User: The target is a PPM-type phosphatase domain-containing protein from Campylobacterales.

Target sequence: MACISHSFTHPGHVRMNNEDAYFTNDDSGLWIVCDGMGGHQEGNFASHLVTDIFEQIELRGSFDQKIEAITSQFYNIHRILQKKVHKLGNNAVIGTTLVLLLIEGEQAVSIHCGDSRCYVYRNNTLSMVTQDHARNIPSETGERKALTKALCAPGELSLEVKKFITKKNDVFLLCSDGFYDNLSHTLIKEGMDVDILEEGMHLMCSKVLSGVADDNLTATLVGVK

Starting minibinder: RKKYEIVKAVLKNGKLKALLEDEDGNLKLVVVPVDPDTDFFIVYFDDDDGDDEVRVFLFFKRR

Here is the predicted structure of the unmutated complex.
């Protein structure tokens, strides 16, 4: 099976910088979205380190060997980021979510850490492949969202790996929360029910950008042919 | 090593109060000062009493 993709990223209407990053390689069947986080202008360091490293590597071997190579790279990146935070000292905050899709033939895997998402549209049904690593924490002024896992979080890296079977005409969406928080289930479904990925992306991004768009937004659509 | 899950958490008066539960059902309350004026912050819970680490992590997203 062959895959095609179309990606979009935008800082939104409020943020000075875009701390999201994405990587695409249709030929190797690999797509990644990262939502970077950090203080003192470090917000895009982690997300770009991920994408820069994946631009430089070539995955080889069986599907399972590729999964191991991918997870090994994330463990390496995690250690690099933790060393940088340690060198920066007190009050340094660096991290990123990640969501990754790898497809080879009918074999698929999602790998994620954080609240960036992978959806699949199949047989007129929109489903979430991932489950958010996040909680809403009550506060005096309402709720605050907190990630429960992230790349560069203190301690050992915890990745959620889900292997599954993909089928011809599947459409996948990898996205950061600035994209999906501003879209209804119905509109995501409509945007994924398309013959031309760019048209679905335009529908969804136009909706997000017509509103407040107070966070960075990034999405990748993948079509399985 | 013991794994903890957050049962309940609240931000109040510049503090995060979190009720944690281990795999045996034992409860532990942790209270951590936080700076509510920062755009985002990390709270990391560690076991005070030994080499065993309580690894519960919250990364608060920008408002």
């Amino acid at each position: 099976m062959a895959c095609i993709s179309h990606s979009f990223t935008h800082p939104g209407h409020v943020r000075m910088n875009n701390e999201d990053a994405y990587f695409t390689n249709d030929d190797s069947g690999l797509w990644i979205v990262c939502d970077g986080m950090g203080g003192h202008q470090e917000g895009n360091f982690a997300s770009h380190l991920v994408t820069d490293i994946f631009e430089q590597i070539e995955l080889r071997g069986s599907f399972d060997q590729k999964i191991e190579a991918i997870t090994s790279q994330f463990y390496n990146i995690h250690r690099i980021l933790q060393k940088k935070v340690h060198k920066l000292g007190n009050n340094a905050v660096i991290g990123t979510t990640l969501v990754l899709l790898l497809i080879e033939g009918e074999q698929a895997v999602s790998i994620h850490c954080g609240d960036s998402r992978c959806y699949v549209y199949r047989n007129n049904t929109l489903s979430m492949v991932t489950q958010d690593h996040a909680r809403n924490i009550p506060s005096e002024t309402g709720e605050r969202k907190a990630l429960t896992k992230a790349l560069c979080a203190p301690g050992e890296l915890s990745l959620e790996v889900k292997k599954f079977i993909t089928k011809k005409n599947d459409v996948f969406l990898l996205c950061s929360d600035g994209f999906y928080d501003n879209l209804s289930h119905t509109l995501i479904k409509e945007g994924m029910d398309v013959d031309i990925l760019e048209e679905g992306m335009h529908l969804m991004c136009s909706k997000v950008l017509s509103g407040v768009a107070d966070d960075n937004l990034t999405a990748t659509l993948v079509g399985v042919k | 090593r013991k794994k903890y899950e957050i049962v309940k958490a609240v931000l109040k008066n510049g503090k995060l109060k979190a009720l944690l539960e281990d795999e045996d059902g034992n409860l532990k309350l942790v209270v951590v000062p936080v700076d509510p004026d920062t755009d985002f912050f990390i709270v990391y819970f560690d076991d005070d009493d030994g080499d065993d680490e309580v690894r519960v992590f919250l990364f608060f997203k920008r408002r």

All structures and binding outcomes here are computed rather than measured.

Is predicted binding better or worse with I6L/L16Q/F41L? Binder I6 rests against target R135 and hydrogen-bonds to it through its backbone, while L16 and F41 graze target I137 and R144.

Reply: Much worse, most likely. The variant has no reliable pose, and no replacement can be singled out, so the starting design remains the baseline.

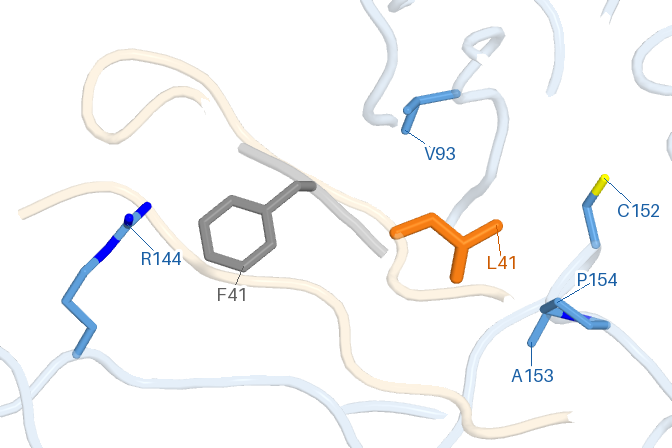
F41L near target V93, R144 and P154, with the old side chain gray, the new one orange and target residues blue. Throughout, dashed lines are the polar contacts of just the one model drawn; some don't hold up in repeat predictions, and the text doesn't count them.

User: Binder A9 lies against target I137, and F41 brushes target R144. Would A9G/F41H make the modelled complex more or less stable?

Reply: Less stable, with an uncertain pose. Glycine may loosen the first strand and forfeit a nonpolar contact, though F41H could also contribute.

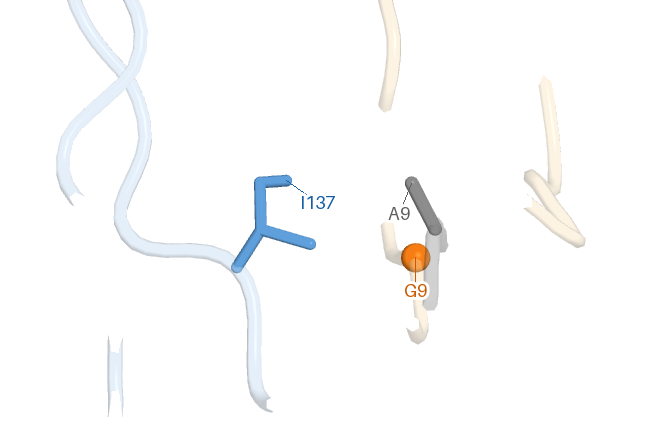
A9G beside target I137.

User: Binder L11 touches target I137 and S139 and pairs backbones with target P138; I42 touches target V93 and P154. Is L11D/I42L a predicted gain in affinity?

Reply: No, predicted affinity falls sharply, and no dependable pose emerges. Aspartate probably suits the nonpolar target I137 poorly, but its effect is not isolated.

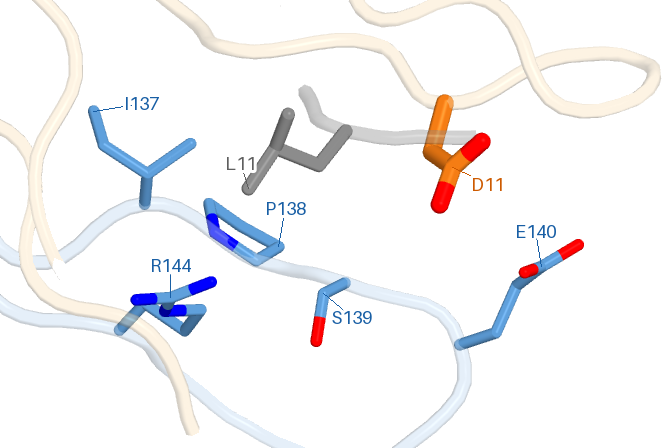
L11D, laid onto the earlier design's pose, near target I137, P138 and S139.

User: Is K8F/F60M/R63W predicted to bind more strongly than the baseline? Binder K8 skims target R135, F60 sits against target I137, R144 and A146, and R63 lies along target R144.

Reply: No, far more weakly, without a clear pose. Flexible methionine may be a poor substitute for the flat ring at position 60.

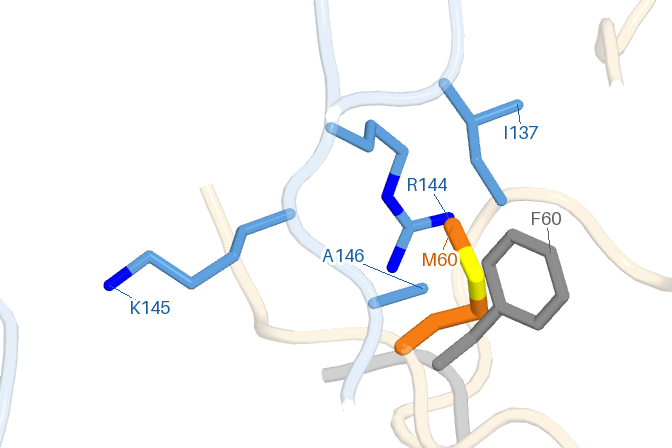
F60M among target I137, R144 and A146.

User: Does predicted binding improve or worsen with I42D/L58A? Binder I42 meets target V93 and P154, and L58 meets target A146.

Reply: It most likely worsens, and the placement is unreliable. Putting a charge against nonpolar residues and trimming a leucine could each cost hydrophobic contact.

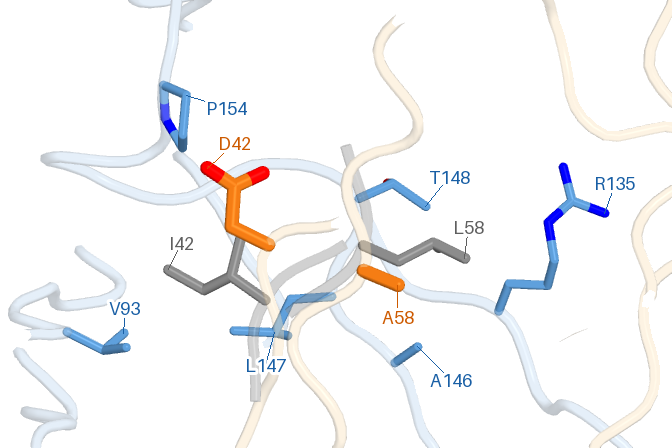
L58A and I42D near target V93, A146 and P154.

User: Would K8R/I42Y/F60P raise or lower the computed stability of the complex? Binder K8 grazes target R135, I42 contacts target V93 and P154, and F60 contacts target I137, R144 and A146.

Reply: Lower it greatly, leaving no trustworthy pose. Proline is a plausible cause: it removes the ring and disrupts a strand that pairs with the target.

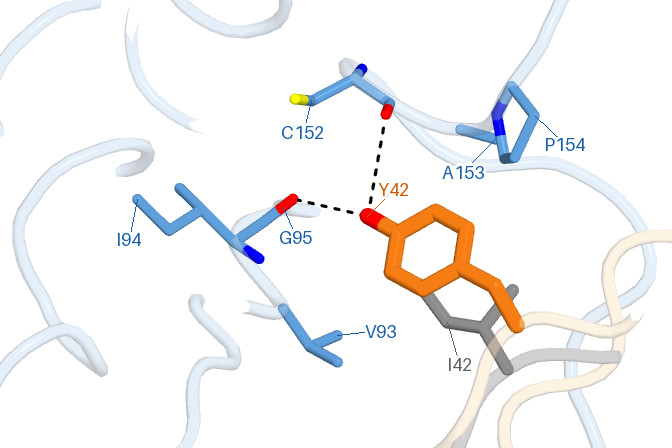
I42Y near target V93, A153 and P154.

User: Is L11F/E53M/F57D expected to gain affinity? Binder L11 lies along target I137 to S139, E53 has no steady contact, and F57 nestles against target T148, K149, A153 and P154.

Reply: No, a large loss is predicted, with the pose unresolved. Aspartate probably cannot replace the broad packing of F57, and a ring may be too bulky at position 11.

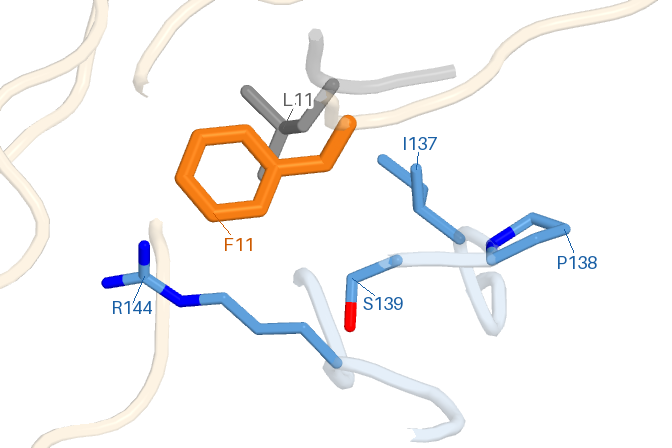
L11F near target I137, P138 and S139.

User: Binder Y44 touches target P154, and R55 grazes target E156. F59 contacts target M37 and V93 and pairs backbones with target L147. Is Y44D/R55H/F59T a stronger binder in the predictions?

Reply: No, weaker, and its position is uncertain. Exchanging two aromatic rings for small polar groups probably leaves nonpolar target surface uncovered.

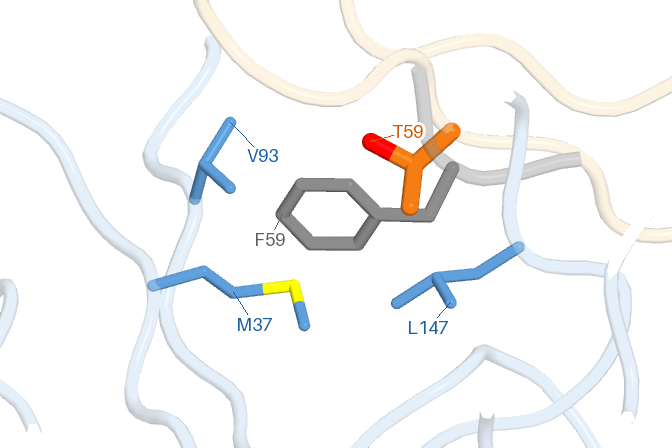
F59T near target M37, V93 and L147.

User: Is predicted binding better or worse with L11I/D22N/F45Y? Binder L11 touches target I137 and S139 and pairs with target P138; D22 and F45 have no steady target contact.

Reply: Better, most likely, so this becomes the baseline. I11 keeps the same contacts, while N22 and Y45 make no lasting ones. Binder K12 loses contact with target E140, and I42 with target P154. The contacts don't explain the gain, though isoleucine's preference for strands may help.

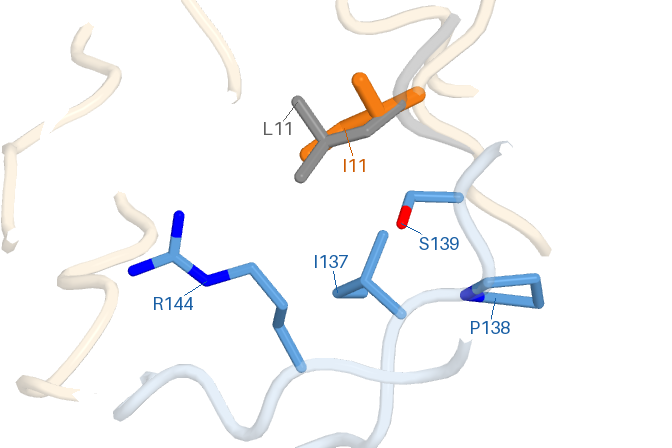
L11I near target I137, P138 and S139.

User: Binder A9 touches target I137, and R62 touches target R15. K61 forms salt bridges with target D35, D115 and D177. With A9L/K61Q/R62L, is the modelled complex more or less stable?

Reply: Far less stable, with no credible pose. Neutral glutamine cannot balance three aspartates, which makes K61Q the leading suspect.

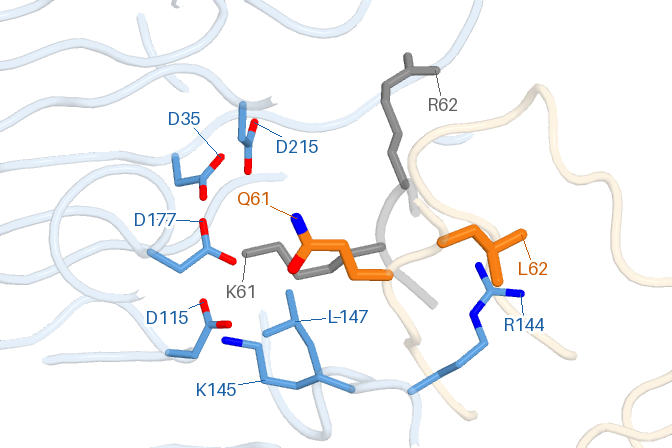
K61Q and R62L near target D35, D115 and D177.

User: Does F41I/Y44L/F57Y increase predicted affinity? Binder F41 brushes target R144, Y44 touches target P154, and F57 touches target T148, K149, A153 and P154.

Reply: No, it reduces it greatly. I41 and L44 have no steady contact, and Y57 keeps only target P154. Binder D39 loses its hydrogen bond to target R144, although L16, I42 and F59 gain contacts. The added hydroxyl may fit poorly at position 57, and the two lost rings may also matter.

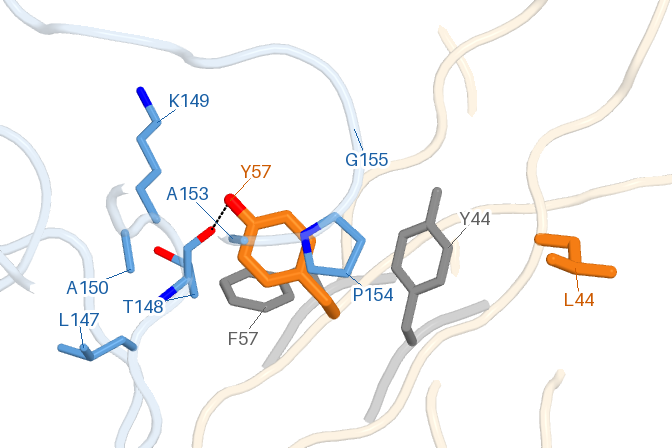
F57Y and Y44L near target T148, K149, A153 and P154.

User: Binder loop residues P36 and T38 hydrogen-bond to target R144 through their backbones. Is P36E/T38K predicted to bind more strongly than the baseline?

Reply: Yes, and it becomes the new baseline. E36 and K38 keep both bonds, while binder A9 loses its packing against target I137 and N13 its bond to target E140. The loop may settle more favorably, but the contacts offer no explanation.

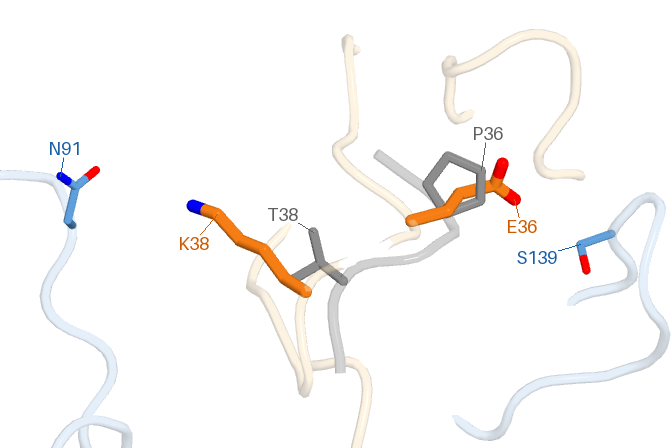
P36E and T38K near target N91 and S139.

User: Does A9R/V10A/N13D help or hurt predicted binding? Binder A9 grazes target I137 and P138, V10 rests on target P138, and N13 skims target E140.

Reply: It most likely hurts a great deal, and the pose is uncertain. Arginine may crowd position 9, while alanine offers target P138 less surface than valine.

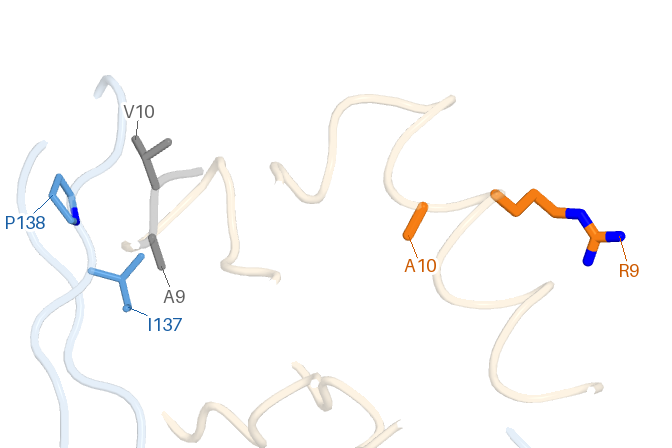
V10A and A9R, laid onto the earlier design's pose, beside target I137 and P138.

User: Binder V7 makes a backbone hydrogen bond to target R135, K61 bridges target D35, D115 and D177, and R62 contacts target R15 and G38. Would V7A/K61R/R62V stabilize or destabilize the predicted complex?

Reply: Destabilize it greatly. R61 still touches target M37 and bonds to target R144, but all three salt bridges vanish. A7 only grazes target R135, and V62 target R144. Binder E36, K38 and D39 also lose their bonds to target R144. Charge alone seems insufficient at position 61; the acidic site may need lysine's compact tip.

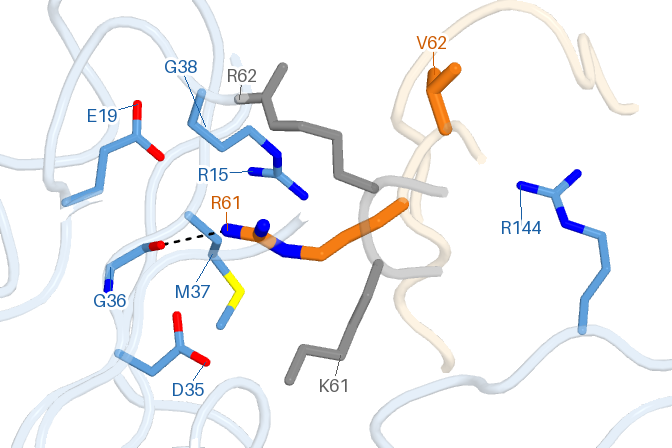
K61R and R62V near target R15, D35, M37 and R144.

User: Is V7E/Y44V a predicted affinity gain? Binder V7 bonds through its backbone to target R135, and Y44 rests on target P154.

Reply: No, predicted affinity drops. Both contacts survive, so the reason is unclear. Valine may cover the target's proline less well than a ring, or glutamate may weaken the strand.

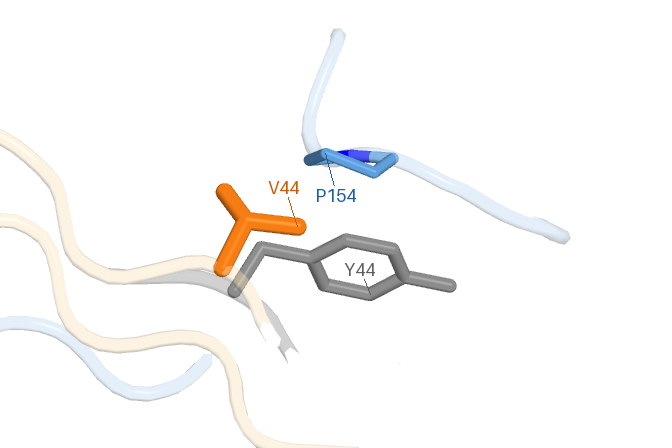
Y44V beside target P154.

User: Is K17F/F40Q/I42M expected to bind more strongly than the baseline? Binder K17 has no steady contact, F40 lies against target G38, G39 and V93, and I42 touches target V93.

Reply: Yes, and it takes over as the baseline. F17 has no steady contact either, Q40 hydrogen-bonds to the backbone of target G38, and M42 touches target P154. Binder F59 gains packing against target L147. A polar group may suit the exposed glycine backbone, and flexible methionine may fit better, but the credit cannot be divided.

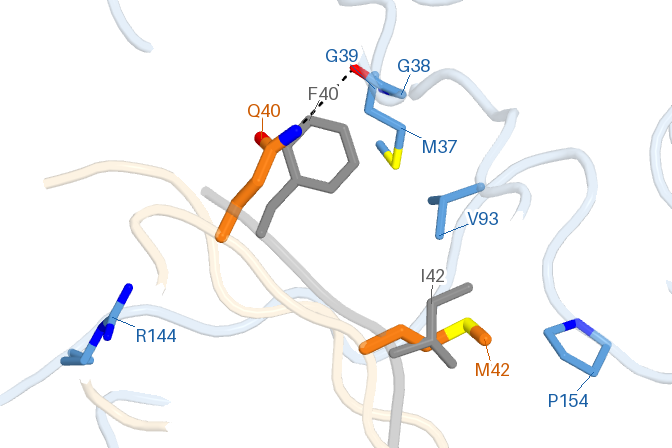
F40Q and I42M near target G38, V93 and P154.

User: Is predicted binding better or worse with N13D/D37K? Binder N13 grazes target E140, and D37 has no steady contact.

Reply: Most likely neither, so the baseline stays. D13 sits near the like charge of target E140, K37 makes no lasting contact, and binder E36 gains a hydrogen bond to target S139. These effects may be small or may cancel.

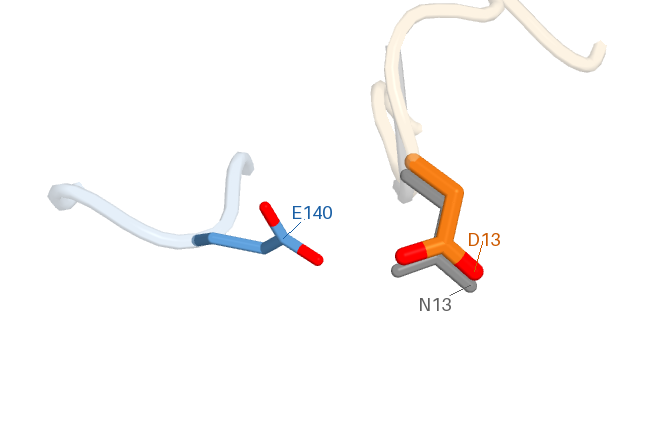
N13D beside target E140.

User: Which design is best overall, and what does this target want?

Reply: The best carries L11I/K17F/D22N/P36E/T38K/F40Q/I42M/F45Y. It is predicted to bind far better than the start, with a confidently modelled interface.

Its sequence is: RKKYEIVKAVIKNGKLFALLENEDGNLKLVVVPVDEDKDQFMVYYDDDDGDDEVRVFLFFKRR

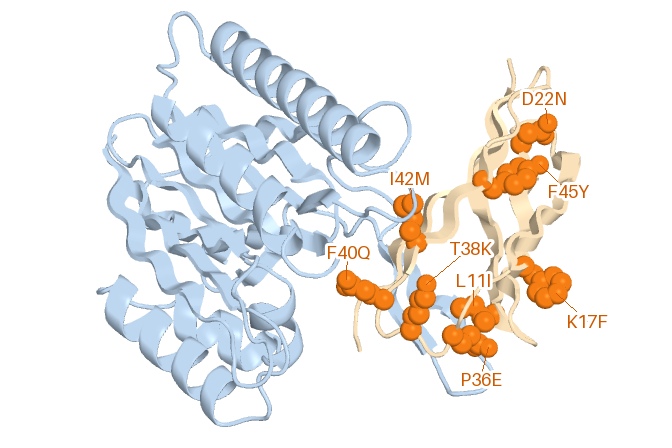
The whole final complex, with the target pale blue, the binder pale orange and side chains that differ from the start as orange spheres.

The predictions favor a lysine at binder position 61, reaching target D35, D115 and D177, preceded by a hydrophobic strand. There, binder F57 covers target T148, K149, A153 and P154, and L58 meets target A146. Binder F59 contacts target M37 and V93 and pairs backbones with target L147, while F60 lies against target I137, R144 and A146.

Along target R135 to S139, they favor small or branched nonpolar side chains: binder I6, V7, A9, V10 and I11. Binder M42 and aromatic Y44 cover target P154, and polar Q40 bonds to target G38. The binder loop at 36 to 39 holds target R144 through its backbone and tolerates charged side chains.

Since replacements always came in groups, the individual lessons are inferences. The predictions argue against replacing K61, even with arginine, altering the rings at binder positions 41, 44, 57, 59 and 60, or putting aspartate against the target's nonpolar patches.